Editing an antibody Fv against a Zixibacteria SH3 domain-containing protein

The target is an SH3 domain-containing protein from a candidate division Zixibacteria bacterium (unprefixed residues): MKKAKVAKSYKSAYPDPLILRSGQKLRTEEKESEWPGWTWCVDDDGRAGWVPSSYLQITENTARAITDYNANELTVDIGDELQLLEEESGWYWCENSNGERGWVPAECISDID

The starting Fv (H: heavy, L: light, each numbered sequentially): VH: QVQLLESGAVLARPGTSVKISCKASGFTSILPDMHWVKQRPGQGLEWIGGNAPFLDDTMYDPKFQGRVTITADTSTSTVFMELSSLRSEDTAVYYCARGLPLPFAYWGQGTLVTVSS VL: DIQMTQSPSSLSASVGDRVTITCKASQDIDDLVSWYQQKPEKAPKSLIYYADNLQDGVPSRFSGSGSGTDYTLTISSLQPEDFATYYCLQNYGDQYTFGGGTKVEIK

Predicted complex (target, then binder):
């Protein structure tokens, strides 16, 4: 288990995150990103979000999720303490002191134990 | 060496509770995404429930709702199942199985729970 | 909740036979079906995931097929080590459901 502190604030960009079940089929789209290793996905209801490419089985412009997935991001302030649960392509899946979970960019985090 | 290791066999009296565990080791992800499966002697497989760590959710078969509680300790990669108000028909082998990335590709060895008066 | 009706409940077959086992879901489950083999006193072993994908290390005589509500496990040429009980599982809904199982016995 890794602990870290927030060194740069981040505000969640997606108040209605994409939520996936393992095996769910998705449409993929090309979308410019600063973060390689993420695929822009759209579900049947039109909800969209970034998904780690490693969590997808991609065929042309479609994909099947190979894991449950939550695209939620945490809003964090400098000095917040986080537990780092997973790392994917420059982001951490974190838990804050309130027990809330979400993605935080690795560039926002320092003092990793 | 990927492994799911369950806790040891339990002998319990009717009306009591049992808590059994499933520890994951050798997996690259530390998120404990385990499901529990019941098998009575000579019977088929029956899904009890599982946790969905990315969804911050726990799912249960309605037949066990109210009597089963599934919890996880991320720091030890361990998932627990507690079954209360034990009855004789709860005598079974209880398997844990990892739900991700592929459904139930990995299974524990099974925990025998025997409920007798 | 989604029902999974597996048939037959048992069958007898000889080495070399083609064996077919079916699972019917009470609704469309979008290929979210997996198949397992279980030998006595052992944990189940994964064979097939997402209806037709062969799990690594599983012999190619095993195959899965189907769509919508109807899914099939086929063993193209039964071997002595294939005498076991087979189960399907759906994971489309929030509640997973096993089929009732098919015991494959030596004739």
């Amino acid at each position: 288990m890794k602990k870290a502190k927030v060194a740069k604030s981040y505000k969640s960009a997606y108040p209605d995150p994409l939520i996936l079940r393992s095996g769910q089929k998705l449409r993929t789209e090309e979308k410019e990103s600063e973060w390689p290793g993420w695929t822009w996905c759209v579900d049947d209801d039109g909800r969209a979000g970034w998904v780690p490419s490693s969590y997808l089985q991609i065929t042309e412009n479609t994909a099947r999720a190979i894991t449950d997935y939550n695209a939620n991001e945490l809003t964090v302030d400098i000095g917040d303490e986080l537990q780092l649960l997973e790392e994917e392509s420059g982001w951490y899946w974190c838990e804050n002191s309130n027990g809330e979970r979400g993605w935080v960019p690795a560039e926002c985090i320092s003092d990793i134990d | 060496q990927v492994q799911l290791l369950e806790s040891g066999a339990v002998l319990a009296r009717p009306g009591t509770s049992v808590k059994i565990s499933c520890k994951a080791s050798g997996f690259t992800s530390i998120l404990p995404d385990m499901h529990w499966v019941k098998q009575r002697p000579g019977q088929g497989l029956e899904w009890i429930g599982g946790n969905a760590p990315f969804l911050d959710d726990t799912m249960y078969d309605p037949k066990f709702q109210g009597r089963v509680t599934i919890t996880a300790d991320t720091s030890t990669s361990t998932v627990f199942m507690e079954l209360s108000s034990l009855r004789s028909e709860d005598t079974a082998v209880y398997y844990c199985a990892r739900g991700l990335p592929l459904p139930f590709a990995y299974w524990g060895q099974g925990t025998l729970v025997t409920v007798s008066s | 909740d989604i029902q999974m009706t597996q048939s037959p409940s048992s069958l007898s077959a000889s080495v070399g036979d083609r064996v077919t086992i079916t699972c019917k879901a009470s609704q469309d489950i979008d290929d979210l079906v997996s198949w397992y083999q279980q030998k006595p006193e052992k944990a189940p072993k994964s064979l097939i995931y997402y209806a037709d994908n062969l799990q690594d290390g599983v012999p190619s005589r095993f195959s899965g097929s189907g769509s919508g509500t109807d899914y099939t496990l086929t063993i193209s040429s039964l071997q002595p080590e294939d005498f076991a009980t087979y189960y399907c599982l759906q994971n489309y809904g929030d509640q997973y459901t096993f089929g009732g199982g098919t015991k494959v016995e030596i004739k």

All structures and binding outcomes here are computational predictions, and none has been measured.

Trial 1 makes H:F54S in CDR-H2, and the predicted consequence for complex formation is a large loss. In the starting design, our reference, the phenylalanine nestles among target Y55, D68, Y69, W93 and W103. With serine, no reliable pose emerges, suggesting that this largely aromatic pocket needs a sizeable ring to anchor the binder.

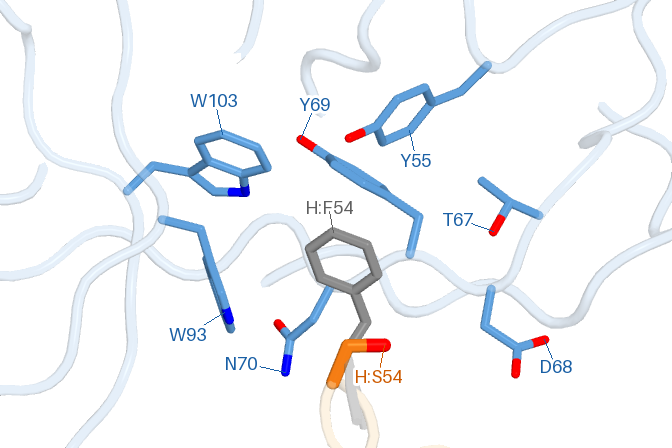
H:F54S beside target Y55, D68, Y69, W93 and W103, with the old side chain gray, the new one orange and target residues blue. In every panel, a dashed line is a polar contact in that particular model; the discussion ignores those that don't recur across predictions.

Trial 2, the H:P101F variant in CDR-H3, brings no predicted gain or loss. Proline only grazes target I66, whereas phenylalanine rests against Y55 and T67. H:D33 also ends up near target D68, and repulsion between these acids may offset the added packing.

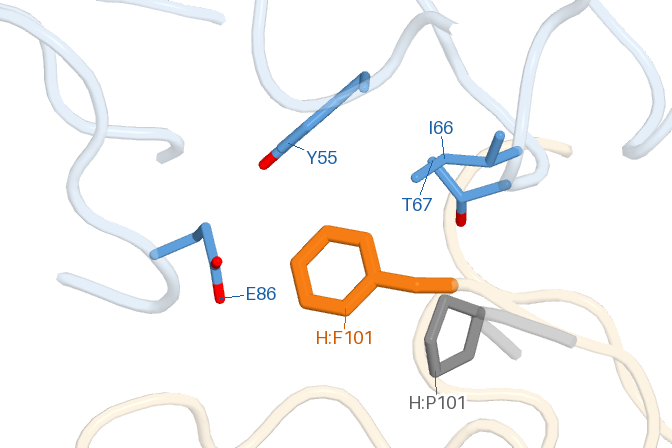
H:P101F with target Y55, I66, T67 and E86.

Trial 3, H:L55Y in CDR-H2, is expected to lose much of the affinity. Leucine lies against target D68, right beside the H:F54 anchor. Tyrosine leaves the placement of the binder uncertain, perhaps because a rigid ring does not fit here.

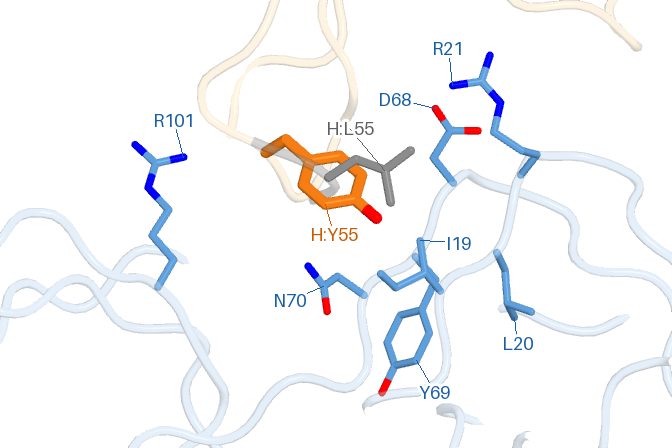
H:L55Y with target I19, R21, D68 and N70.

Trial 4 is H:I30T/L:D94G, and the computed call is no difference. In CDR-H1, threonine trades isoleucine's packing against target L85 for hydrogen bonds to the L84 and L85 backbone. In CDR-L3, the aspartate only brushes R21, and glycine's contacts are just as faint. Neither edit is kept.

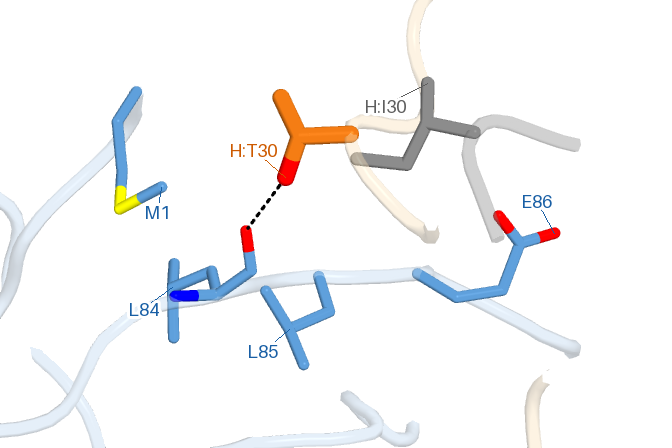
H:I30T with target M1, L84, L85 and E86.

In trial 5, the model says H:A52S/H:G99N leaves the interface about as strong. In CDR-H2, serine turns alanine's marginal contact with target D68 into a hydrogen bond. Position H:99 in CDR-H3 has no lasting target contact either way. The new bond does not lift the pair above the reference.

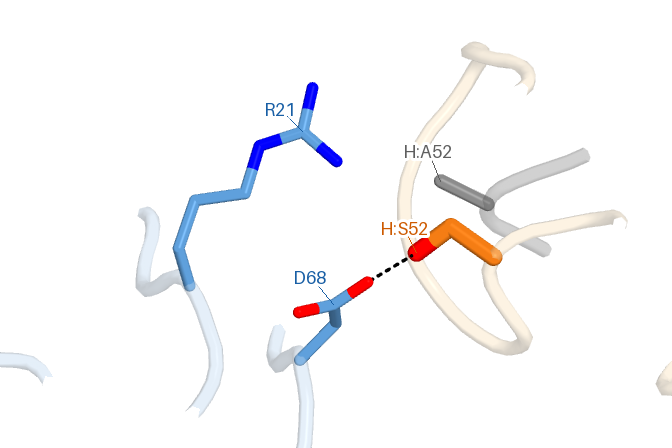
H:A52S with target R21 and D68.

Trial 6 makes H:L55F, and the predicted consequence is a loss. Leucine's contact with target D68 again gives way to an unreliable pose. The penalty is smaller than with tyrosine, but the two together suggest that the ring itself is a problem.

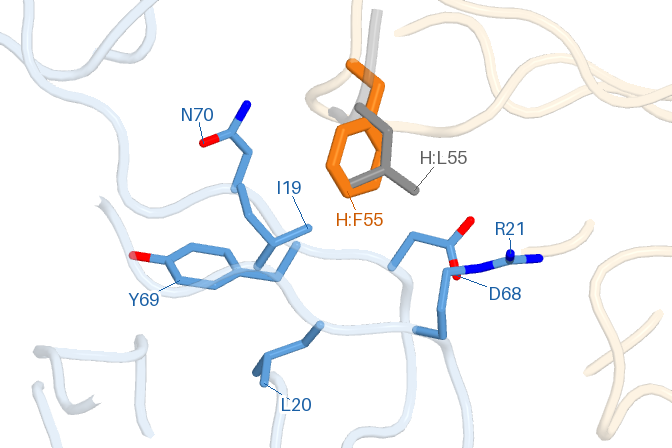
H:L55F with target I19, R21, D68 and N70.

Trial 7, the H:L31Y variant in CDR-H1, is predicted to bind about as well as the reference. Leucine sits against target L85 and W93, while tyrosine merely skims E86. The contacts do not explain why losing that packing costs so little.

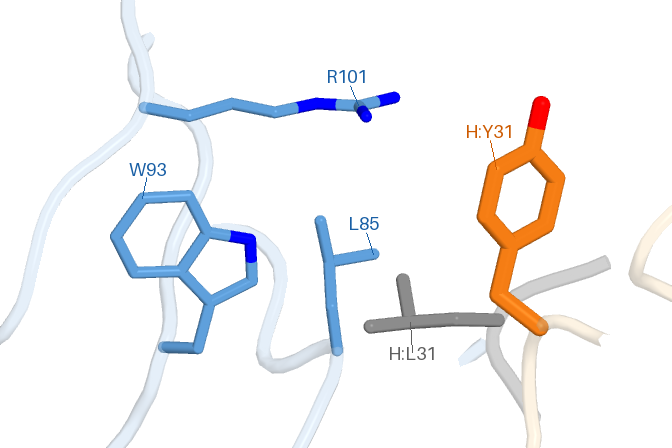
H:L31Y with target L85, W93 and R101.

Trial 8, H:L100F in CDR-H3, is expected to keep the affinity of the reference. Phenylalanine retains leucine's contact with target T67 and reaches Y55. Meanwhile L:Y50 in CDR-L2 loses its packing against G23 and R64.

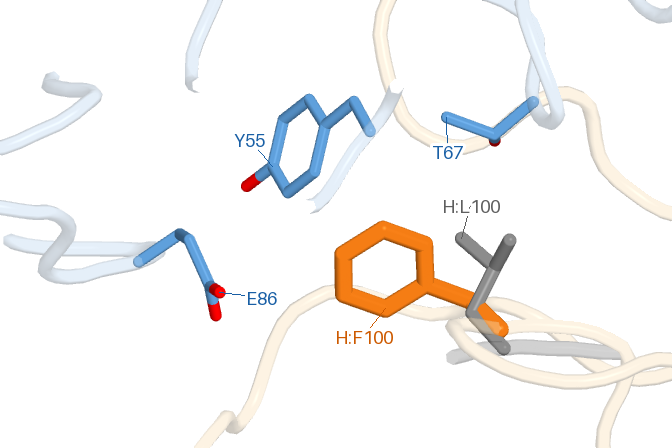
H:L100F with target Y55, T67 and E86, the old binder overlaid on the new pose.

Trial 9 is H:L100Y, and the computed call is no difference. Tyrosine also spans target T67 and Y55, this time without losses elsewhere. Since both rings match leucine, reaching Y55 from here appears to add little.

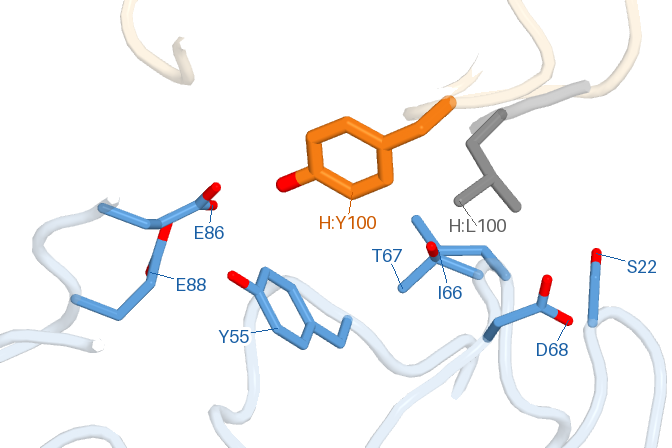
H:L100Y with target Y55, I66, T67 and D68.

In trial 10, the model says H:I30F leaves the strength of the interface intact. Side-chain packing against target L85 is replaced by a backbone-to-backbone hydrogen bond with it, and L:Y50 gains a bond to the I66 backbone. Main-chain bonding may explain why H:30 tolerates such different residues.

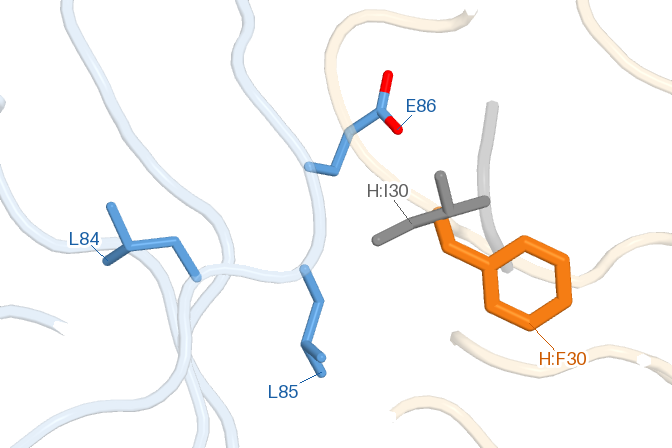
H:I30F with target L84, L85 and E86.

Trial 11 makes H:P101K, with no predicted consequence for complex formation. Where proline hardly meets target I66, lysine lies along Y55 and forms salt bridges with E86 and E88. The cost of desolvating and ordering a flexible lysine may cancel their benefit. The starting design remains the reference.

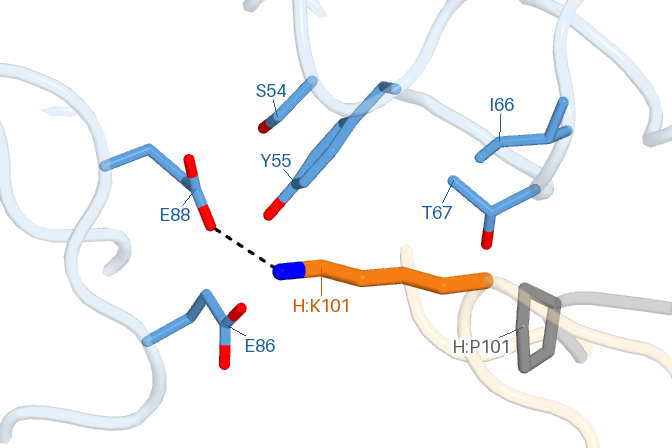
H:P101K with target Y55, E86 and E88.

Trial 12, the H:D33N/H:D56E variant, is predicted to bind better and becomes the reference. Neither aspartate has a steady target contact. Now H:N33 in CDR-H1 hydrogen-bonds to target D68, and the longer H:E56 in CDR-H2 forms a salt bridge with R101. The gain comes despite losing H:L31's contact with L85 and H:F54's backbone bond to N70. Removing a negative charge near D68 and extending one toward R101 are both plausible causes, and this trial cannot separate them.

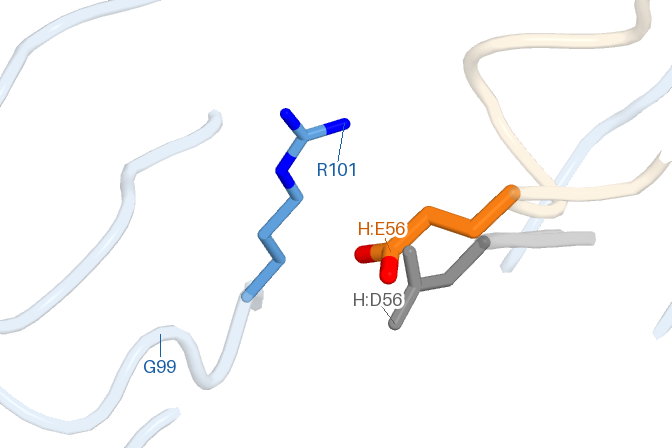
H:D56E with target G99 and R101.

Trial 13, H:A52Y, is expected to gain affinity and is carried forward. Alanine has only fleeting contact with target R21 and D68, and tyrosine just grazes D68. A salt bridge from H:D57 to R21 and the packing of L:Y50 against I66 both disappear. The contacts do not account for this improvement.

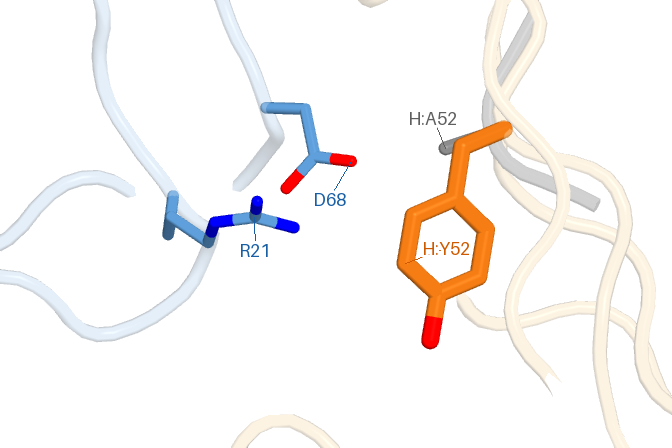
H:A52Y with target R21 and D68.

Trial 14 is H:D57E in CDR-H2, and the computed call is better, making it the reference. Aspartate no longer holds the target, but glutamate forms a salt bridge with R21, probably thanks to its extra methylene. H:L55 gains I19, the H:E56 bridge to R101 reappears and L:Y50 returns to I66, although H:F54 loses W103.

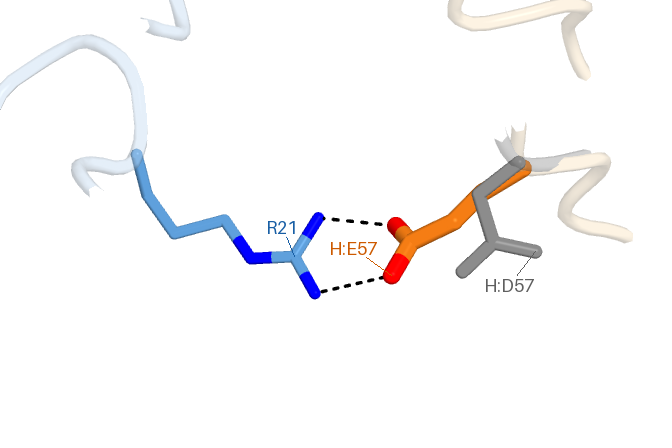
H:D57E with target R21.

In trial 15, the model says L:G93N in CDR-L3 strengthens the interface, so it joins the reference. Glycine makes no stable contact, whereas asparagine hydrogen-bonds to target R21. Neighboring L:D94 now leans on that arginine and forms a salt bridge with it, and H:F54 recovers W103. Holding R21 from both chains is a likely source of the gain.

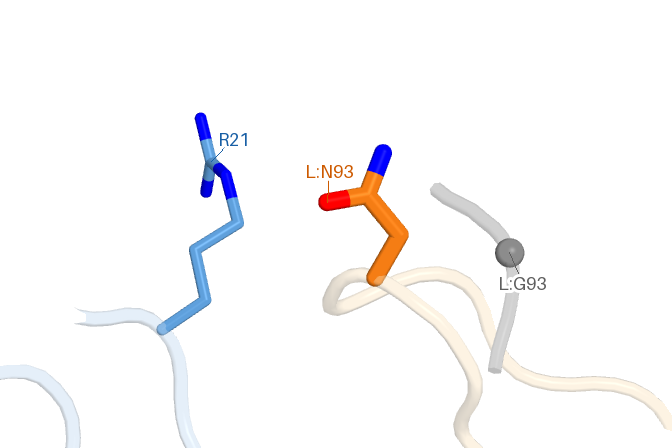
L:G93N with target R21, the old binder overlaid on the new pose.

Trial 16 makes H:Y52W, and the predicted consequence is a large loss. Tyrosine only brushes target R21 and D68, while tryptophan presses against D68 and hydrogen-bonds to it. However, H:L55 loses I19, H:L100 loses I66 and L:L32 loses R64. The position accepts residues as large as tyrosine, but the wider indole may push the surrounding loops off the target.

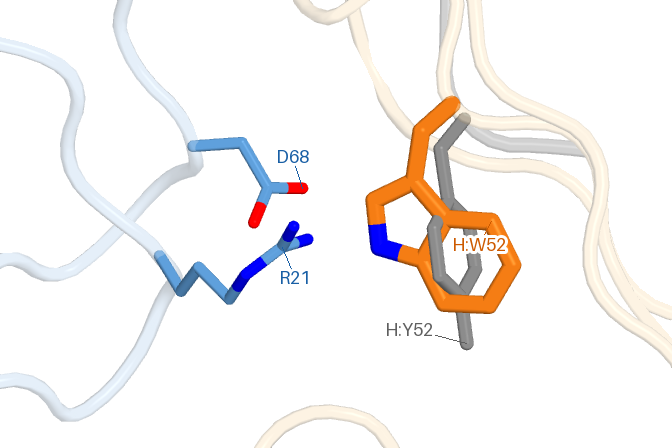
H:Y52W with target R21 and D68.

Trial 17, the H:F54N/H:L102S variant, is predicted to bind far worse and is dropped. No dependable pose remains. H:F54 fills the pocket around target Y55, Y69, W93 and W103, whereas H:L102 in CDR-H3 has no steady target contact. Given trial 1, losing the ring is the likelier cause, though H:L102S could also disturb its loop.

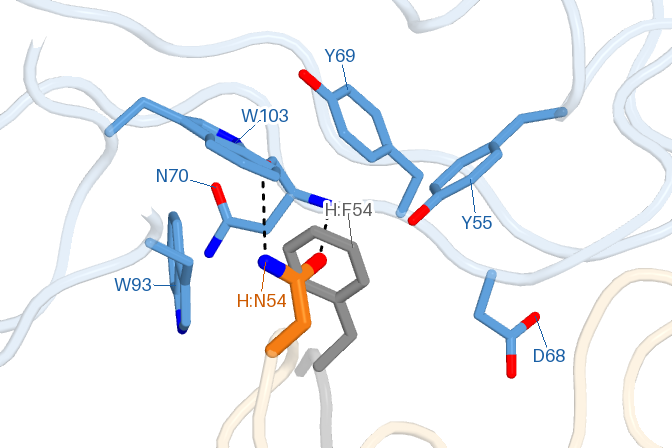
H:F54N with target Y55, D68, Y69, N70, W93 and W103.

Trial 18, H:N33M, is expected to lose much of the affinity. Methionine lies against target T67 and D68 but cannot replace asparagine's hydrogen bond to D68. Contacts from H:L31 to W93, H:L55 to I19 and L:N93 to R21 also go. A short, neutral hydrogen-bond donor seems to suit this acid better than a long hydrophobic chain.

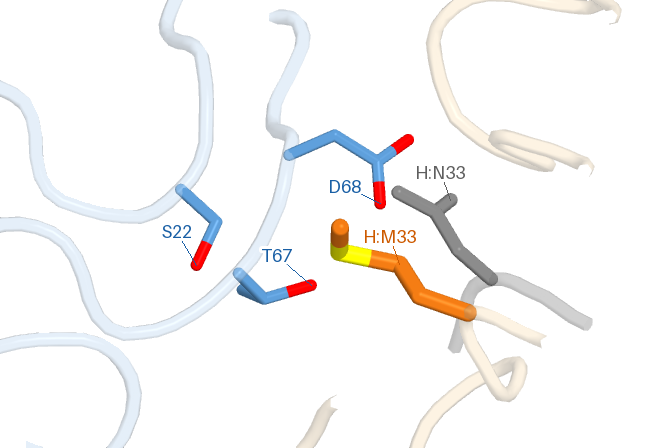
H:N33M with target S22, T67 and D68.

The best design is the trial 15 reference, which carries H:D33N/H:A52Y/H:D56E/H:D57E/L:G93N. It has a confidently modelled interface and is predicted to bind far better than the start.

Its sequence: VH: QVQLLESGAVLARPGTSVKISCKASGFTSILPNMHWVKQRPGQGLEWIGGNYPFLEETMYDPKFQGRVTITADTSTSTVFMELSSLRSEDTAVYYCARGLPLPFAYWGQGTLVTVSS VL: DIQMTQSPSSLSASVGDRVTITCKASQDIDDLVSWYQQKPEKAPKSLIYYADNLQDGVPSRFSGSGSGTDYTLTISSLQPEDFATYYCLQNYNDQYTFGGGTKVEIK

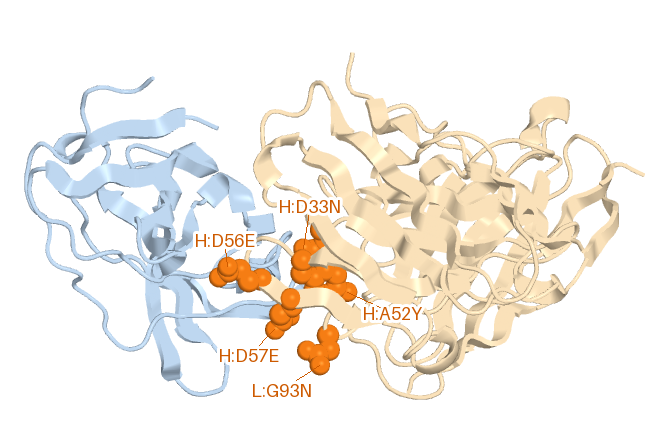
The final complex, with the target pale blue, the binder pale orange and side chains that differ from the start as orange spheres.

For this target, the predictions favor an aromatic anchor with well-matched polar contacts around it. They keep phenylalanine at H:54, among target Y55, Y69, W93 and W103, and leucine at H:55, against I19, R21 and D68. They favor asparagine at H:33 facing D68 and glutamate at H:56 facing R101, though these were introduced only together. Target R21 is best met by glutamate at H:57 and asparagine at L:93, supported by L:D94. Tyrosine is preferred at H:52, for reasons the contacts leave unclear. L:D30, L:L32 and L:Y50 cover the patch around K25 and R64, but their alternatives are untested.

The predictions disfavor small polar residues at H:54, aromatic rings at H:55, tryptophan at H:52 and methionine at H:33. Positions H:30, H:31, H:100 and H:101 tolerate the substitutions tried without benefiting, even when new packing or salt bridges appear. A new contact is therefore best judged alongside what happens to the rest of the interface.